# Fitting a minibinder to an OmpR/PhoB-type domain-containing protein

How can a small helical protein cover a surface that mixes oily side chains, aromatic rings and acids? This site on a bacterial OmpR/PhoB-type domain-containing protein poses that problem, since nonpolar groups favor burial while charges need water or a partner.

The target sequence: MDGEAALIITATKLQQVLAMLAANANSMVSIEQLIDELWPYGPPSTVKTIVQTYVYQLRKLFSNSLKPSQGAELLATRPGGYILEIPRENVDVFRFQDLVRRGRDALHSGQSARASDLLRESLDLWRGPVPVDISTGPYLHGLSVYLDEQRLEAVSLRIDADLANNRHREVVAELRSLVATHYLHELFYIRLMQALQRSGRRGDALAVYRKLCRILDDELGLEPSSEAKRLQHEILASH

The starting binder, 80 residues long: MSEREKKIEEKIISLLQKFEKDPSDERTLEKIKVLAKKSENPQFLLDYVAAVIKFSKNEKVKLAFRKLEFALILMFREAR

Modelled complex:
């Protein structure tokens, strides 16, 4: 029983070390960065030995999955730190970011079907929220917040591709859910207004605009963006 | 600086002060992040957050602001 609890605790911090190295693949992570992440309130006196043990355990895991010499080369010691050297396409974060970039480029060049495919592939990499127990430190928590913002951008770009492909009716339900969940994200309201307008639901689109105005004023003290205002005027002019 | 940017900065400062008093307030944190993305001049925000980290005597406040700092740095790096 106690051995199982100790293994769980060790596995959690081992996962944090791996996550730090993988998120910074091909760049050095200093010992101080690892310590600050794993023990944000202060490390034990034996912290350097503990970190060395985690690095040894990761090297052992890599050797079990790969040739022993390749495992040691993947996770290298450098002055003051460690570096995980792996191809970018083997890191899910870099794969996601590359797919989103390519999807954005395809959308800007008018390749809406290709953009949709790339953006859906990027979103398929998401397996759910980062577990709370590995994101308790400042860096991995900040990264998880940033990556979730990038996920929302990928969703928005995918919707833009679908709107360009005349799938406006198909995205209305999704956009209503996005607005309810991400109620401060103005772009989702604008896309919902566009989808409703194209669906012949002009009154519904204007109601979404009024809700946006209320939310931005109440929560942030702001007026809607120029884009939202132009869209509202366009909807009014068309009856 | 535009009137809209002045409003954004004033609101961010107010929210940062509120967040400092209650660093578990996720709604305030979400508003800070949304407004940070709308700001034309992110350096004042990074400077404020760095000062809180440096001078606060409350370890929970320091950690919450370190989390915010890393999120903001990553978000603003994309804008550069």
């Amino acid at each position: 029983m106690d051995g199982e609890a100790a293994l769980i605790i060790t596995a959690t911090k081992l996962q944090q070390v791996l996550a730090m190295l993988a998120a910074n693949a091909n760049s050095m992570v200093s010992i101080e960065q690892l310590i600050d992440e794993l023990w944000p309130y202060g490390p034990p006196s034996t912290v350097k030995t503990i970190v060395q043990t985690y690095v040894y355990q990761l090297r052992k895991l890599f050797s079990n999955s790969l040739k022993p010499s390749q495992g040691a080369e993947l996770l290298a010691t450098r002055p003051g730190g460690y570096i995980l050297e792996i191809p970018r396409e083997n890191v899910d974060v870099f794969r996601f970011q590359d797919l989103v970039r390519r999807g954005r480029d395809a959308l800007h060049s008018g390749q809406s079907a290709r953009a949709s495919d790339l953006l859906r592939e990027s979103l398929d990499l998401w397996r759910g929220p980062v577990p709370v127990d590995i994101s308790t430190g400042p860096y991995l928590h900040g990264l998880s917040v940033y990556l979730d913002e990038q996920r929302l951008e990928a969703v928005s770009l995918r919707i833009d591709a679908d709107l360009a492909n005349n799938r406006h009716r198909e995205v209305v339900a999704e956009l209503r859910s996005l607005v309810a969940t991400h109620y401060l994200h103005e772009l989702f309201y604008i896309r919902l207004m566009q989808a409703l307008q194209r669906s012949g639901r002009r009154g519904d689109a204007l109601a979404v605009y009024r809700k946006l105005c209320r939310i931005l004023d109440d929560e942030l003290g702001l007026e809607p963006s120029s884009e939202a205002k132009r869209l509202q005027h366009e909807i009014l002019a068309s009856h | 600086m535009s009137e809209r940017e002045k409003k954004i900065e004033e609101k961010i400062i107010s929210l940062l002060q509120k967040f400092e008093k209650d660093p578990s307030d996720e709604r305030t944190l979400e508003k800070i992040k949304v407004l940070a993305k709308k700001s034309e001049n992110p350096q004042f925000l990074l400077d404020y957050v760095a000062a809180v980290i440096k001078f606060s005597k409350n370890e929970k406040v320091k950690l919450a602001f370190r989390k915010l700092e890393f999120a903001l740095i990553l978000m603003f790096r994309e804008a550069r």

All structures and outcomes here are computed, with a model's interface score standing in for an experiment. Each step alters the reference, the best design so far. Names such as Y146 denote target residues unless marked as the binder's.

## Step 1

What follows from F to L at position 70 and A to K at position 71? Both sit in binder helix 4, where the phenylalanine rests against P138 and Y139, and the alanine against G142 and V145.

The pair is predicted to impair binding greatly. The model finds no reliable placement for the binder, so the new contacts are unknown. Losing a ring or crowding lysine into alanine's space could each be responsible.

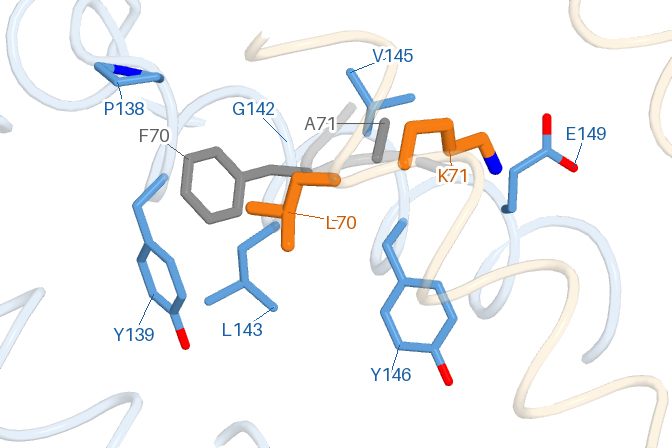
F to L at position 70 and A to K at position 71 near P138, Y139, G142 and V145, with old side chains gray, new ones orange and target residues blue. These views use one predicted model apiece and draw its polar contacts as dashes; a bond that most other predictions lack is treated as absent in the text.

## Step 2

Farther along helix 4, leucine touches L143 and Y146, and glutamate lies near the like-charged E153. How do L to F at position 74 and E to D at position 78 fare?

The design is superior by the score and becomes the reference. Phenylalanine keeps both contacts and adds Y139 and G142, while aspartate hydrogen-bonds to Y146. Fuller packing and less repulsion may both help, even though the binder's R66 loses its salt bridge to D36.

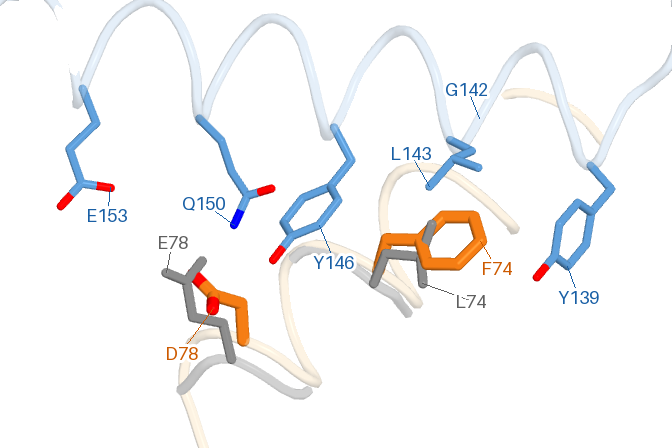
L to F at position 74 and E to D at position 78, with Y139, G142, L143, Y146 and E153.

## Step 3

Consider K to R at position 11, E to R at position 30 and M to L at position 75. The lysine in helix 1 touches L220, the glutamate in helix 2 sits near E149, and the methionine grazes V145 and Y146. What happens?

The score hardly moves, and the reference stays. Arginine at position 30 hydrogen-bonds to Y183 and touches L184, leucine meets Y146 and E149, and position 11 only brushes L220. Small gains and losses may cancel.

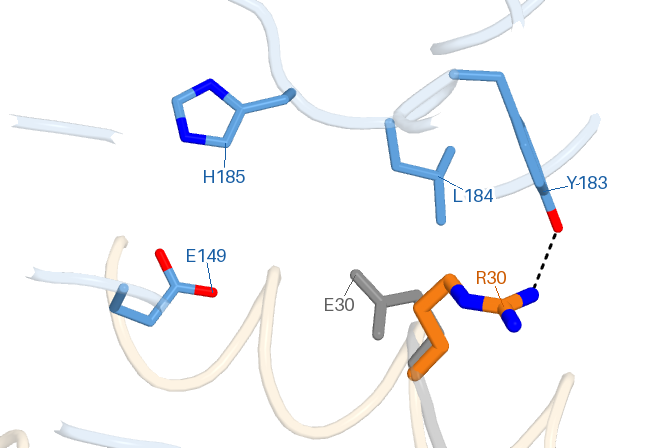
E to R at position 30, with E149, Y183 and L184.

## Step 4

What about K to E at position 7, L to F at position 63 and K to E at position 67? In order, the old residues skim G221, lie against P40, Y41 and P138, and touch P138 and H141.

These swaps are predicted to impair binding and are dropped. Position 7 loses contact, phenylalanine adds G137, and position 67 keeps its neighbors. The contacts offer little explanation, though extra negative charge may suit this acidic site poorly.

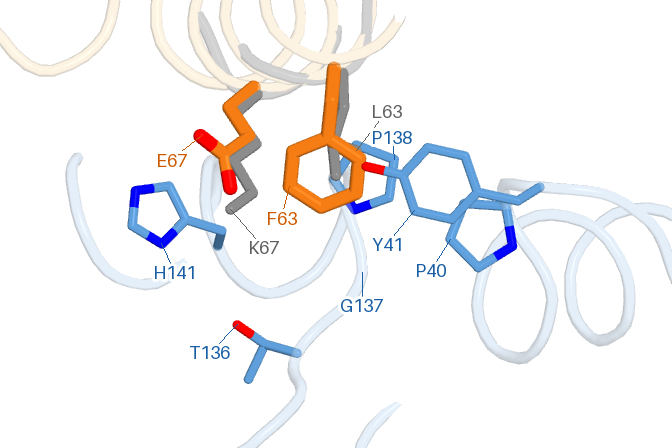
L to F at position 63 and K to E at position 67, with P40, Y41, P138 and H141.

## Step 5

How does the binder respond to I to Y at position 8, L to K at position 35 and F to V at position 70? The isoleucine grazes L222, the leucine meets L220 and L222, and the ring lies against P138 and Y139.

By the score, this design is inferior and is discarded. Tyrosine finds no steady partner, and lysine hydrogen-bonds to the L220 backbone but puts charge beside two leucines. Valine trades P138 for G142, which the binder's F74 stops touching. Poorer nonpolar packing is a plausible cause.

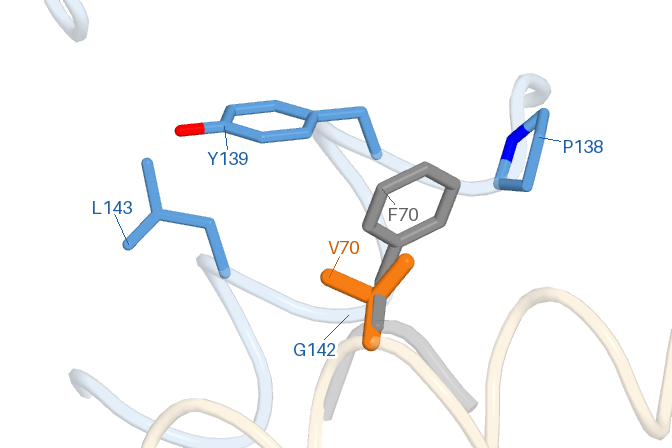
F to V at position 70, with P138, Y139 and G142.

## Step 6

Position 9 has no lasting target contact, while position 59 in helix 4 touches Y41. What comes of E to Q at position 9 and E to K at position 59?

Predicted binding is essentially unchanged, so neither swap is kept. Glutamine makes no steady contact and lysine still touches Y41, suggesting that charge matters little here.

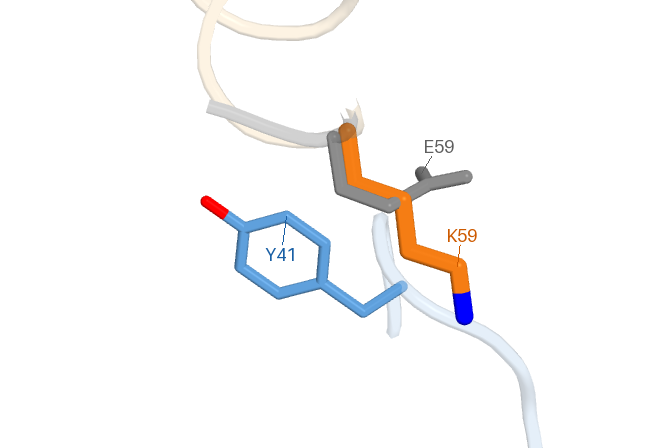
E to K at position 59, beside Y41.

## Step 7

Now take L to T at position 63 and K to E at position 67. What happens to the patch where leucine meets P40, Y41 and P138, and lysine meets P138 and H141?

The swaps are predicted to impair binding, and the reference stands. Threonine only skims Y41, while glutamate keeps lysine's contacts. Lost packing may contribute, but the glutamate shared with step 4 is also suspect.

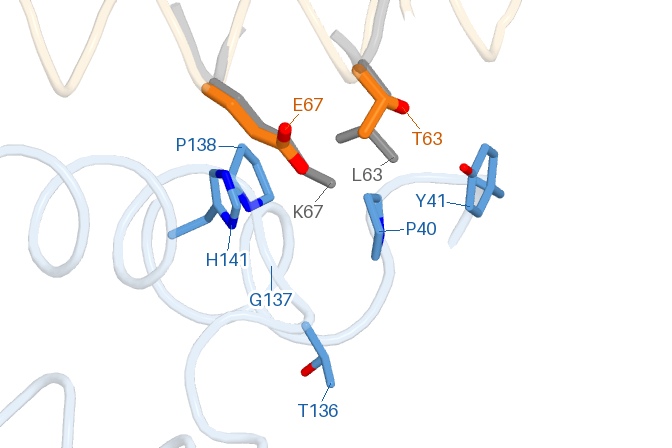
L to T at position 63 and K to E at position 67, with P40, Y41, P138 and H141.

## Step 8

What is the effect of Q to E at position 17, which has no regular target partner, and F to Y at position 70, whose ring touches P138 and Y139?

The design scores about level with the reference, which is retained. Position 17 remains out of contact, and tyrosine keeps both neighbors. Preserving the ring probably preserves the fit.

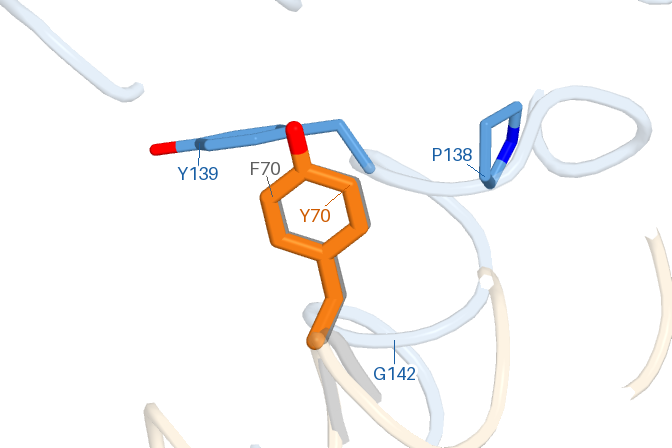
F to Y at position 70, with P138, Y139 and G142.

## Step 9

Lysine in helix 1 brushes G221, and valine in helix 2 touches L184. How do K to R at position 7 and V to I at position 34 compare?

They make no real difference to the score and are left behind. Arginine still brushes G221, isoleucine shifts to H185, and the binder's K33 gains a salt bridge to E149. Both swaps conserve side-chain character, which may explain the tie.

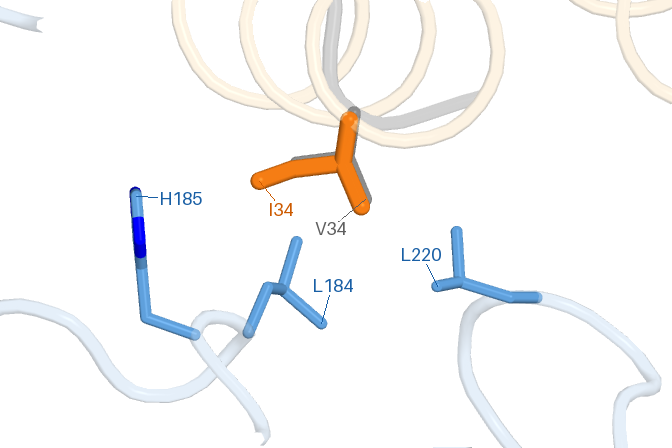
V to I at position 34, with L184, H185 and L220.

## Step 10

What follows from E to L at position 69, F to E at position 74 and D to A at position 78? The glutamate has no steady partner, the ring touches Y139, G142, L143 and Y146, and the aspartate hydrogen-bonds to Y146.

The result is inferior by the score and is set aside. Leucine finds no partner, position 74 loses Y139 and L143, and alanine touches Y146 without the hydrogen bond. Putting charge in a nonpolar patch and losing that bond could both be costly.

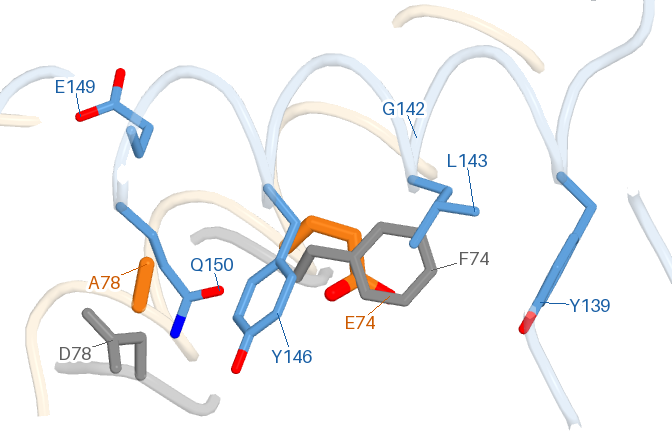
F to E at position 74 and D to A at position 78, with Y139, G142, L143 and Y146.

## Step 11

Take E to Y at position 59, F to E at position 70 and M to I at position 75. The old residues touch Y41, lie against P138 and Y139, and graze V145 and Y146, respectively. How does helix 4 respond?

The combination is predicted to impair binding severely and is rejected. The binder shifts on the target: tyrosine retains Y41, glutamate meets G142 and V145, isoleucine loses contact, and the binder's K37 loses its salt bridge to E149. Removing the ring is a likely contributor, as in steps 1 and 5.

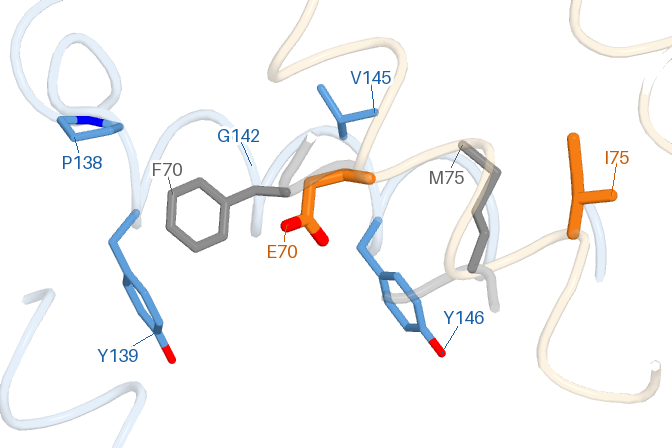
F to E at position 70 and M to I at position 75, with P138, Y139, V145 and Y146.

## Step 12

In helix 2, lysine forms a salt bridge with E219 and touches L220, while valine touches L184. What do K to H at position 31 and V to N at position 34 do?

The score rates this design inferior, so the reference holds. Histidine adds L184 but offers E219 a hydrogen bond in place of the salt bridge, and asparagine sets a polar amide against L184. Either may be a poorer chemical match.

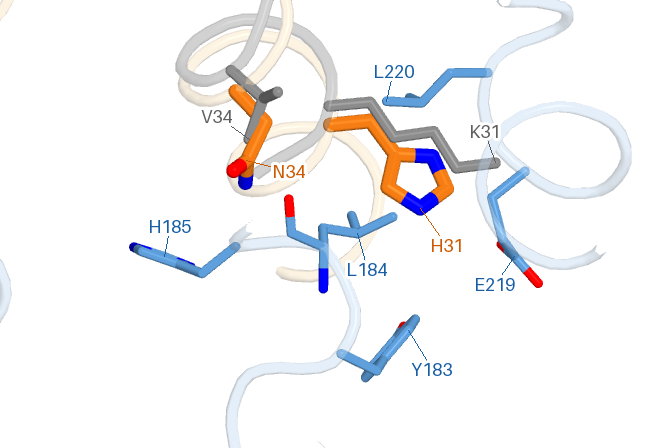
K to H at position 31 and V to N at position 34, with L184, E219 and L220.

## Step 13

What results from I to F at position 8, K to L at position 67 and A to H at position 71? Isoleucine skims L222, lysine touches P138 and H141, and alanine sits against G142 and V145.

This design is far inferior by the score and is dropped. Phenylalanine meets L222 and leucine keeps lysine's neighbors, but histidine trades G142 for Y146. The binder's R27 and K37 lose their salt bridges. Bulk at position 71 may pry the helices apart, consistent with step 1, though it is never tested alone.

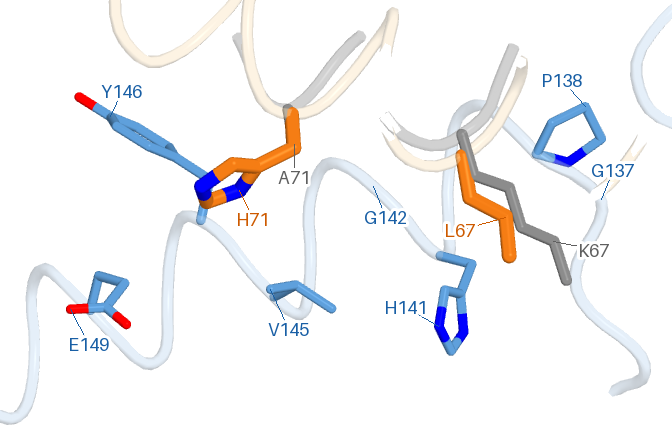
K to L at position 67 and A to H at position 71, with P138, H141, G142, V145 and Y146.

## Step 14

How do E to R at position 30, K to Y at position 33 and F to Y at position 70 fare together? The glutamate lies near E149, the lysine in helix 2 touches V145, and the ring meets P138 and Y139.

The trio is predicted to improve binding and becomes the reference. Arginine touches L184 and removes a like-charge pairing, while both tyrosines keep their predecessors' contacts. A ring may cover V145 better than lysine does. The other two swaps appeared in the ties of steps 3 and 8, which points toward position 33 without isolating it.

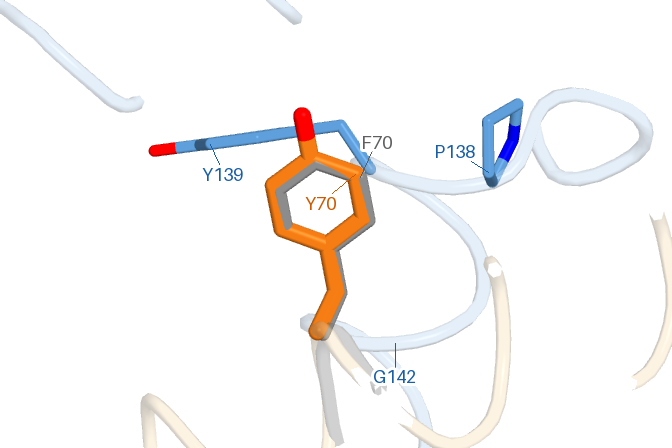
F to Y at position 70, with P138, Y139 and G142.

## Step 15

What do E to Q at position 9, K to R at position 11 and M to L at position 75 do here? Glutamate has no steady partner, lysine touches L220, and methionine grazes V145, Y146 and E149.

Predicted binding stays about the same, and the reference is kept. Glutamine remains unengaged, arginine only brushes E219, L220 and G221, and leucine meets Y146 and E149. The binder's R30 gains a salt bridge to E149, again showing that added contacts need not raise the score.

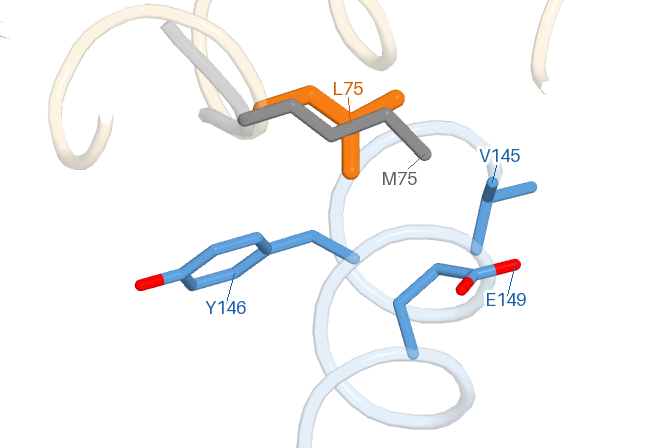
M to L at position 75, with V145, Y146 and E149.

## What this target wants

The best design carries the swaps of steps 2 and 14 and is far superior to the start by the score.

Its sequence: MSEREKKIEEKIISLLQKFEKDPSDERTLRKIYVLAKKSENPQFLLDYVAAVIKFSKNEKVKLAFRKLEYALIFMFRDAR

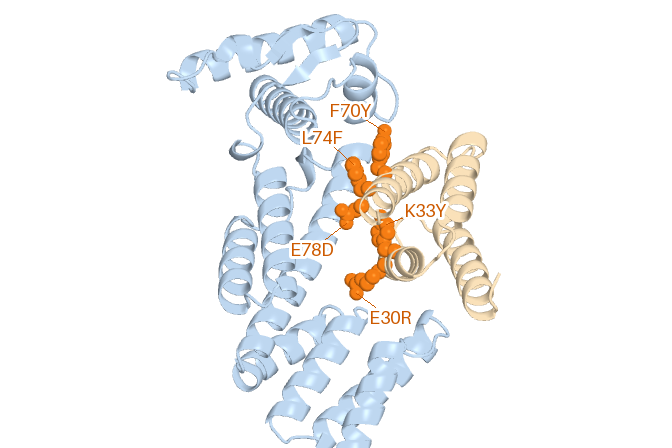
The final complex, with the target pale blue, the binder pale orange and side chains that differ from the start as orange spheres.

Binder helices 2 and 4 carry most of the modelled interface. In helix 4, the predictions favor phenylalanine or tyrosine at position 70 against P138 and Y139, a small residue at 71 against G142, phenylalanine at 74 reaching from Y139 to Y146, and aspartate at 78 bonding to Y146. Leucine at 63 and lysine at 67 are best retained around P138.

In helix 2, they favor tyrosine at position 33 over V145 and nonpolar residues at 34 and 35 against L184, L220 and L222. Basic residues at 27, 31, 37 and 38 pair with E219, E149 and E186, and arginine at 30 avoids placing an acid beside E149.

Although every swap was tested in combination, the predictions argue against losing the ring at position 70, enlarging 71, placing acids at 67 or 74, and making 34 or 35 polar.